# Reshaping a nanobody against a cyanobacterial YcfA family protein

The target is a YcfA family protein from Cyanophyceae, and the binder is a nanobody (VHH). All structures and outcomes here come from computation and are unverified predictions.

Target sequence: MSKLKKLIKQFLNRPPEVKFEDLRLLLEAFGFEEKRSKGSHHSFRDSQGRTVTVPKKGGQKVKGVYVQQIIDLLNLEEWSDEDTESEEETD

Starting nanobody: QVQLQESGGGLVQAGGSLRVSCAASGRSVSDFSMAWFRQAPGKEREFLAAMNTKGRTYYGDSVRGRFTISRDYAKNSVDLQLDGLRPEDTAVYYCAALTGIIDEDNPDLYEYWGQGTQVTVSS

Numbering runs sequentially along each chain, without an antibody numbering scheme.

The starting design uses two loops. In CDR2, N52 hydrogen-bonds to D72 on a target helix, R56 forms a salt bridge with that aspartate, and K54 and Y58 touch the same face. In CDR3, T99 pairs backbone to backbone with T51 on a target strand, I101 nestles between strand and helix, D103 hydrogen-bonds to target Y66, and L109 rests on target T53.

Each variant is built from, and compared with, the best design so far, called the incumbent.

## R56T/G100M/D103Y/E111T

With R56T/G100M/D103Y/E111T in place, the binder is predicted to bind far worse, and no reliable pose emerges. The mutations remove R56's salt bridge to target D72 and the aspartate that hydrogen-bonds to target Y66, while adding bulk at G100, beside target T51. Any of these could matter. E111 had no steady contact.

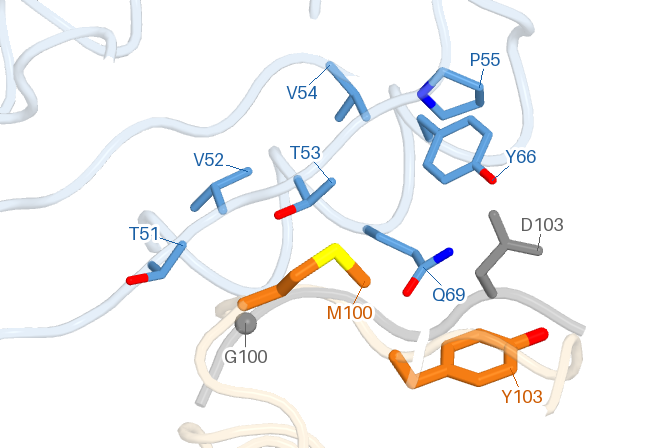
G100M and D103Y near target T51, T53 and Y66, with old side chains gray, new ones orange and target residues blue. Dashes in these pictures mark polar contacts in a single prediction; some don't hold up in repeat predictions, and the text doesn't count them.

## G100W/I101T/N106D/L109A

When G100W/I101T/N106D/L109A is introduced into CDR3, predicted binding weakens, again without a dependable pose. Smaller residues replace I101, which packed against target V52, Y66, Q69, I70 and L73, and L109, which covered target T53. N106 only grazed target H41. Tryptophan may crowd the glycine's site, but no single mutation can be blamed.

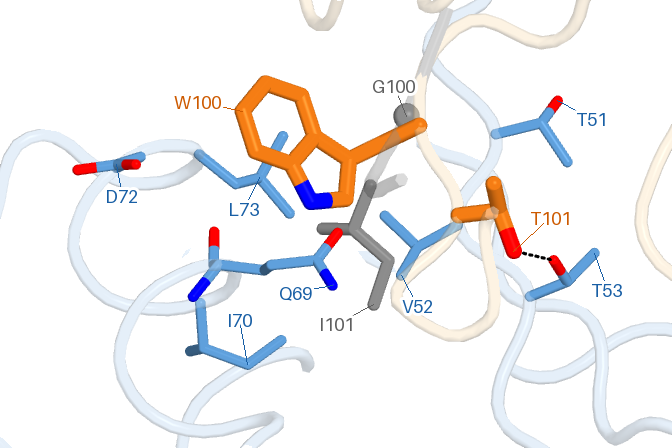
I101T and G100W near target T51, V52, Q69 and L73.

## L98I/T99H/I101T/E111D

L98I/T99H/I101T/E111D moves predicted binding up, and all four CDR3 mutations are carried forward. I98 gains packing on target T51. H99 keeps the backbone pairing and trades a hydrogen bond to target G49 for packing on target R50. D111 makes no steady contact.

T101 gives up some of isoleucine's packing but hydrogen-bonds to the backbone of target T51 and T53, while binder D103 gains a bond to target T53. A strand edge offers exposed polar groups, so fuller pairing plausibly helps, although the credit belongs to the set.

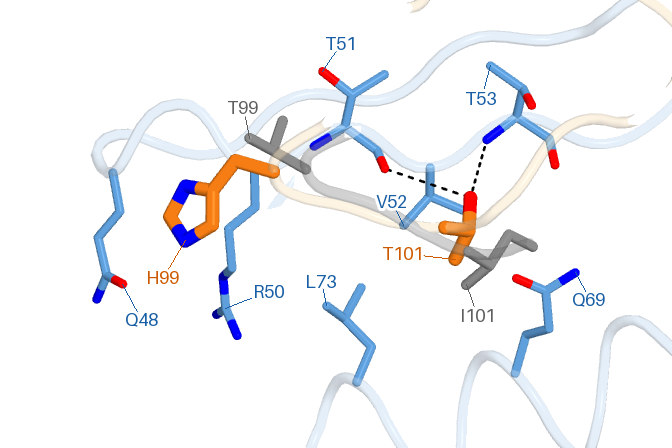
I101T and T99H near target R50, T51, V52 and T53.

## R56F

R56F in CDR2 is expected to bind far worse than the incumbent, and its placement becomes uncertain. Arginine packed on target Q68 and paired with target D72. A rigid, uncharged ring cannot make that salt bridge and may fit this polar helix face poorly.

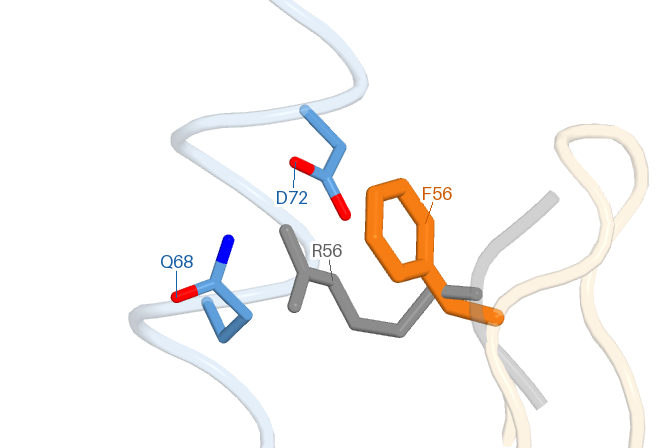
R56F beside target Q68 and D72.

## R56L

Modelled binding after R56L is worse than the incumbent's. Leucine preserves a pose and the packing on target Q68, but loses the salt bridge to target D72. In this setting, it apparently offers nothing to make up for the loss.

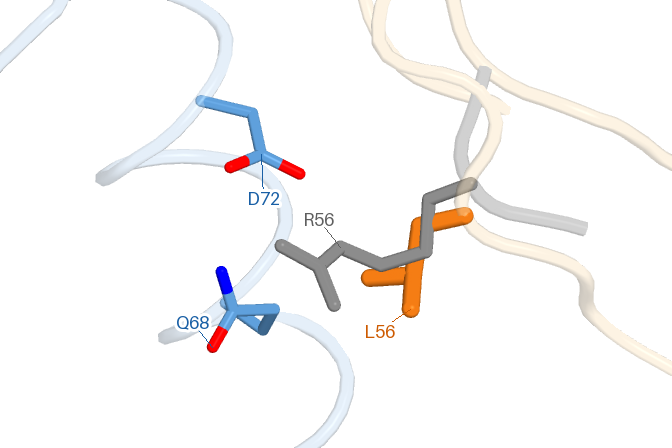
R56L beside target Q68 and D72.

## K54A/R56Y

With K54A/R56Y, the binder is predicted to bind far worse, and the model finds no trustworthy arrangement. CDR2 loses both positive charges near target D72, along with the lysine that hydrogen-bonded to target N75. The result echoes R56F, though alanine's share is unknown.

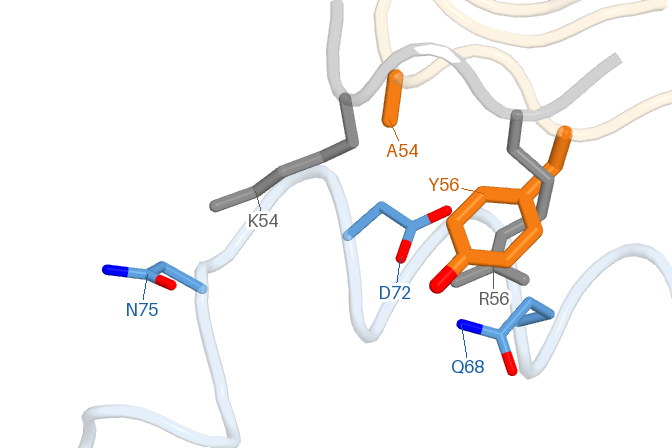
R56Y and K54A near target Q68, D72 and N75.

## N52T/K54S/H99E/L109A

Introducing N52T/K54S/H99E/L109A weakens computed binding. In CDR2, T52 loses the hydrogen bond to target D72, while S54 gains one but lets go of target N75. In CDR3, E99 keeps the backbone pairing yet stops packing on target R50, forming no salt bridge despite their opposite charges. A109 hardly reaches target T53, and T101 loses a bond to target T51. These small losses probably add up.

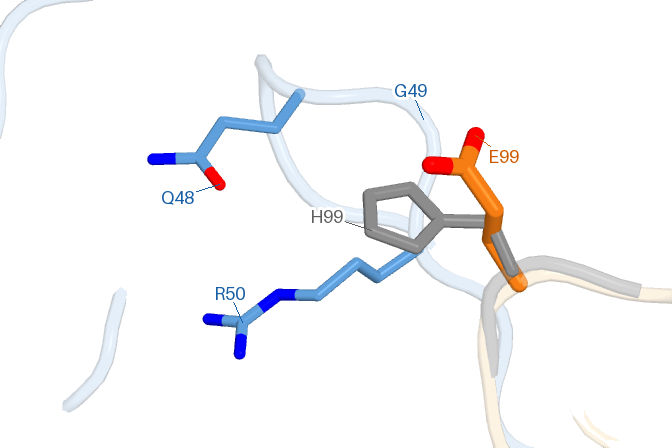
H99E near target Q48, G49 and R50.

## K54M/L109I

K54M/L109I leaves predicted binding flat, so the incumbent stays. Methionine packs on target D72 as lysine did, without the hydrogen bond to target N75. I109 loosens its contact with target T53, while binder D103 picks up target H41. Lysine's charge seems dispensable here.

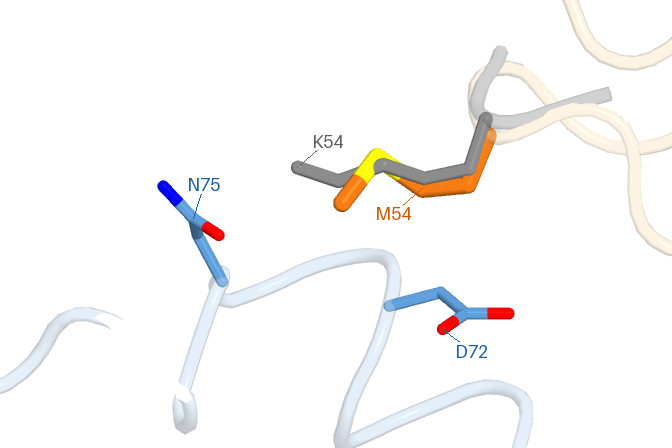
K54M near target D72 and N75.

## I98V/H99W

I98V/H99W is expected to bind about as well as the incumbent and is not kept. Tryptophan spreads over target G49 and R50 with the backbone pairing intact, but the shorter valine only brushes target T51. Elsewhere, the binder gains contact with target H41 and loses packing on target V65 and one hydrogen bond to target T51. Gains and losses may cancel.

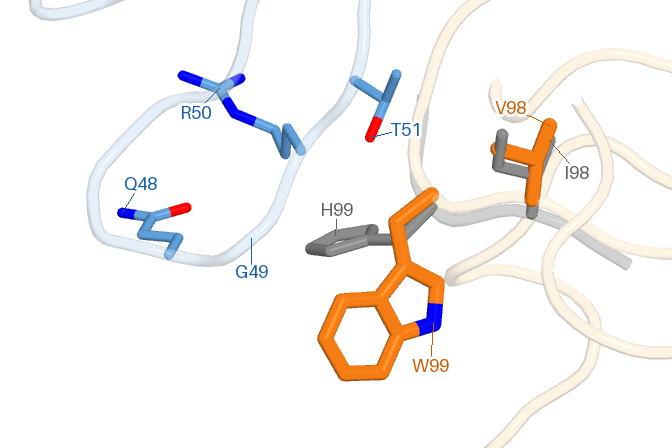
H99W and I98V near target G49, R50 and T51.

## T53P/L109H

Predicted binding after T53P/L109H is better, making this the incumbent. Binder position 53, in CDR2, has no steady contact before or after, though proline could stiffen the loop. H109 packs on target T53 as leucine did, with a polar ring that may suit this surface. Binder D111 also gains a salt bridge to target R45, a possible source of the improvement.

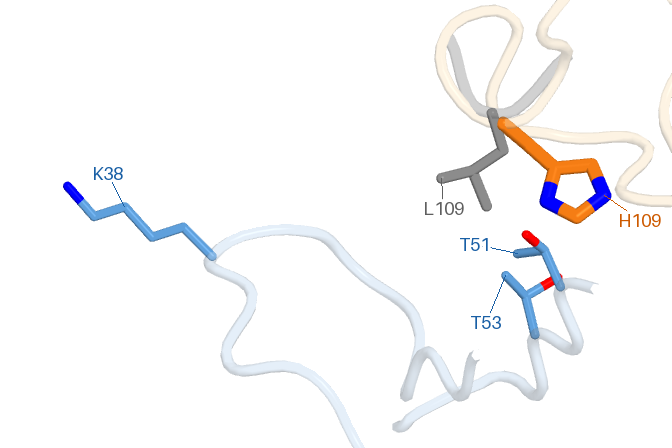
L109H near target K38, T51 and T53.

## I98T/D105A

With I98T/D105A in CDR3, the binder is expected to bind worse. Threonine retains little of isoleucine's packing on target T51, alanine loses a faint contact with target H41, and binder D111's salt bridge disappears. As with valine, shortening position 98 seems to loosen its hold on the strand.

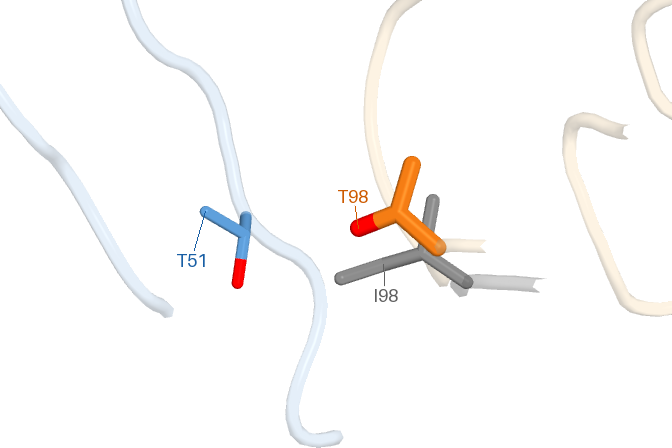
I98T beside target T51.

## R56S/Y58W

When R56S/Y58W enters CDR2, modelled binding is weakened. Serine replaces the salt bridge to target D72 with a hydrogen bond, and tryptophan extends tyrosine's packing from target Q69 to Q68. The extra ring surface apparently does not compensate, and binder D111 again loses target R45.

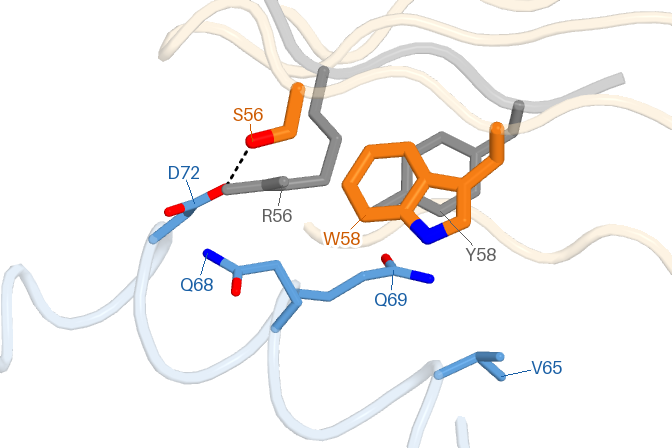
Y58W and R56S near target V65, Q68, Q69 and D72.

## D105E/N106Y

D105E/N106Y raises predicted binding, and both CDR3 mutations are kept. N106 had no steady contact, whereas tyrosine packs against H41 and T53 on the target's strands. E105 makes no lasting contact, and binder D103 loses its bond to target T53. The new ring is the likelier contributor, though it is not tested alone.

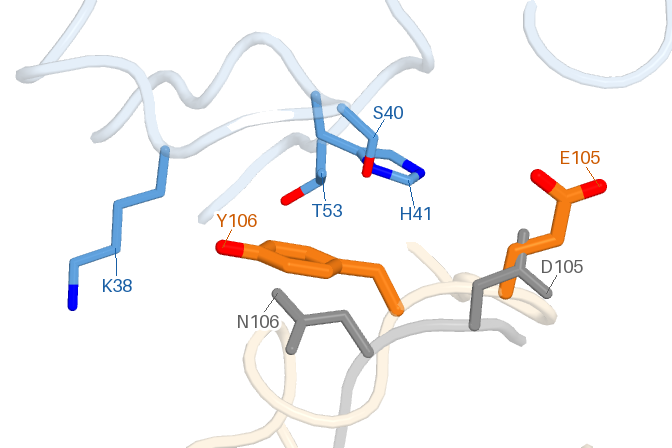
N106Y and D105E near target K38, S40, H41 and T53.

## Y58I/Y106F

Y58I/Y106F is predicted to bind better still and becomes the incumbent. Without the hydroxyl, F106 contacts target S40 and P55 as well as H41 and T53, suggesting that the ring itself is what this patch suits. I58 only skims target V65 and Q69, but CDR3 engages the helix more: T101 reaches target L73, I102 packs on target Q69, and E105 hydrogen-bonds to target Y66. Either mutation could drive the gain.

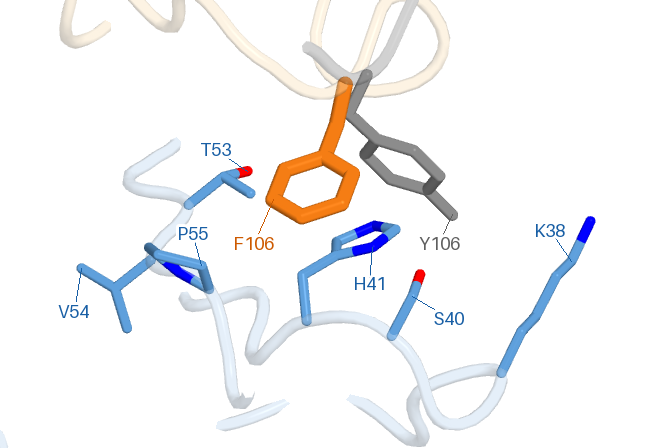
Y106F near target S40, H41, T53 and P55.

## K54R/I98Y/H99N/H109Y

Computed binding after K54R/I98Y/H99N/H109Y is far worse, with no credible pose. I98 and H109 both packed on target T51, with H109 also hydrogen-bonding to target T53, so two tyrosines may overcrowd the strand. The variant also replaces the ring against target R50 and the lysine against target D72, leaving the cause unresolved.

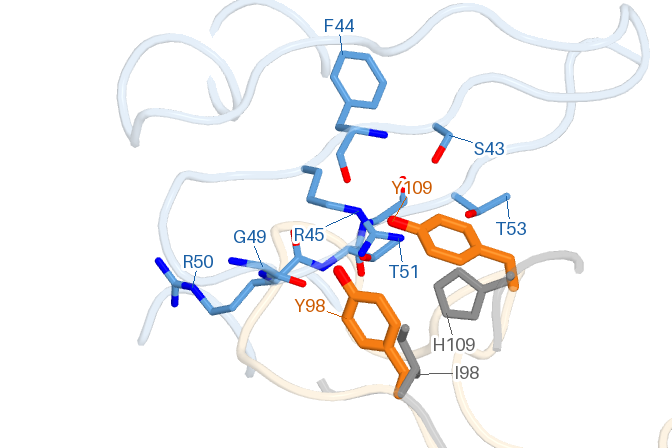
H109Y and I98Y near target R50, T51, V52 and T53, with the variant laid onto the earlier design's pose.

## G100A/T101N/F106M/D108E

With G100A/T101N/F106M/D108E, the binder is predicted to bind far worse and cannot be placed reliably. These CDR3 mutations disturb T101 at the strand edge, remove the ring on target H41, and lengthen the aspartate that hydrogen-bonded to that histidine. Even alanine may restrict a backbone shape that G100 allows, but the contributions cannot be separated.

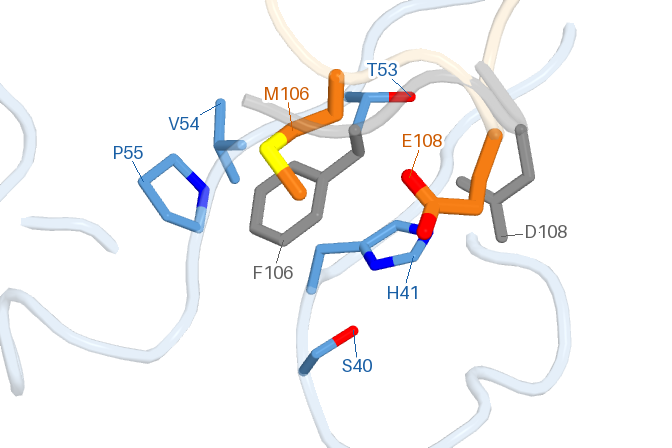
F106M and D108E near target S40, H41, T53 and P55, with the variant laid onto the earlier design's pose.

## R56I

Introducing R56I improves predicted binding, and it is carried forward. The salt bridge to target D72 goes, isoleucine packs on target Q68 and Q69, and the pose shifts. I58 now packs on target Y66, while T101 and D103 regain hydrogen bonds to target T53. The binder gives up contact with target N75 and L73, and E105's bond to target Y66.

Leucine fared worse here, but in a design that still had Y58 and lacked F106. Isoleucine's compact, branched shape, the changed surroundings, or both may allow a new seating that outweighs the salt bridge.

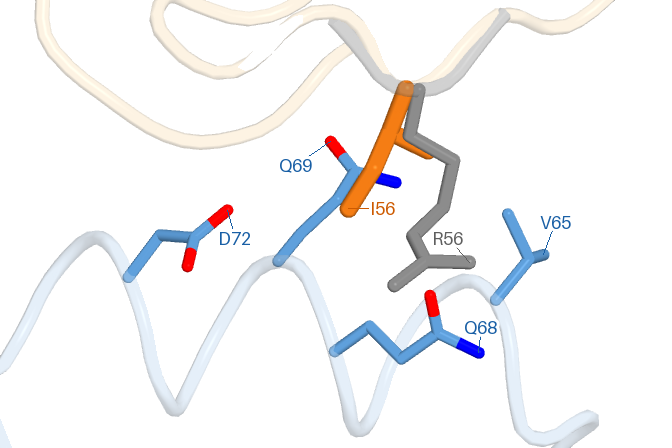
R56I near target V65, Q68, Q69 and D72, with the old binder laid onto the new pose.

## I56R/G100S/E104P/H109A

I56R/G100S/E104P/H109A sends predicted binding sharply down and leaves the pose undetermined. Restoring arginine only returns to a residue that was workable before, so the CDR3 mutations are the stronger suspects. They remove the side chains hydrogen-bonding to target Y66 (E104) and target R36 (H109), and the serine and proline may constrain the loop.

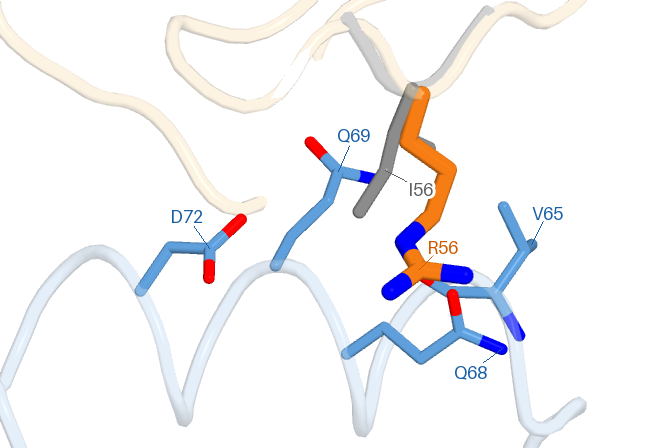
I56R near target V65, Q68, Q69 and D72, with the variant laid onto the earlier design's pose.

## T101D/D103G

T101D/D103G is expected to bind far worse than the incumbent, with no convincing pose. Both original CDR3 residues hydrogen-bonded to target T53. Aspartate would put a charge where threonine packed against target V52 and Q69, while glycine removes the other side chain altogether. Either could undo the hold on the strand.

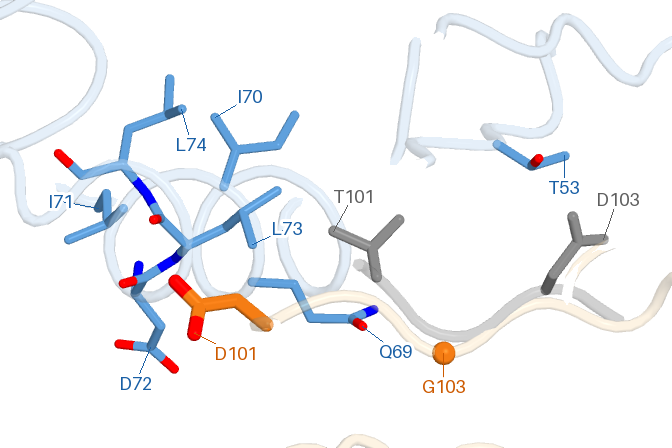
T101D and D103G near target T53, Q69 and L73, with the variant laid onto the earlier design's pose.

## What this target wants from a binder

The best design is the R56I variant, which carries T53P/R56I/Y58I/L98I/T99H/I101T/D105E/N106F/L109H/E111D relative to the start. It is predicted to bind far better than the starting nanobody, and its interface is modelled with confidence.

Final nanobody: QVQLQESGGGLVQAGGSLRVSCAASGRSVSDFSMAWFRQAPGKEREFLAAMNPKGITIYGDSVRGRFTISRDYAKNSVDLQLDGLRPEDTAVYYCAAIHGTIDEEFPDHYDYWGQGTQVTVSS

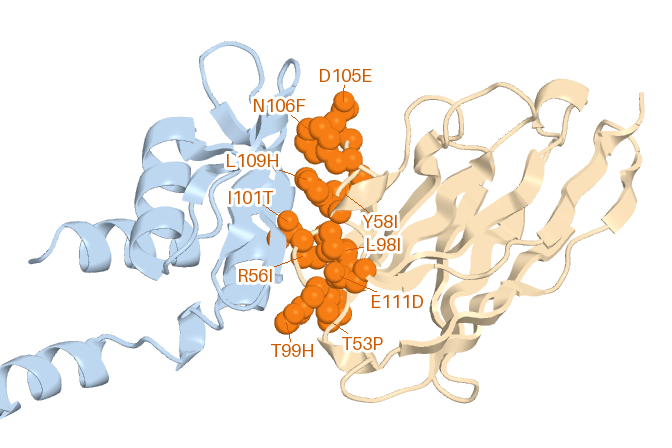
The whole final complex, with the target pale blue, the binder pale orange and side chains that differ from the start as orange spheres.

The predictions favor a CDR3 that pairs with the target strand at T51 to T53. Binder H99 and T101 supply the backbone hydrogen bonds, with a ring at 99 against target R50 and a small, neutral, polar side chain at 101. I98 packs on target T51, and D103 hydrogen-bonds to target T53.

Further along, they favor an aromatic ring at binder position 106, against target R36, K38, H41 and T53. Polar residues complete the patch: D108 and H109 engage target R36, and E104 bonds to target Y66.

On the target helix, they favor isoleucines at binder positions 56 and 58, covering target V65, Y66, Q68 and Q69, while binder N52 hydrogen-bonds to target D72. Arginine at 56 outperformed its replacements in earlier designs, so the preference may depend on the surrounding residues.

The predictions argue against aromatic rings at binder position 56. More tentatively, since these mutations came in groups, they disfavor replacing G100, putting asparagine or aspartate at 101, removing D103, and shrinking 109 to alanine.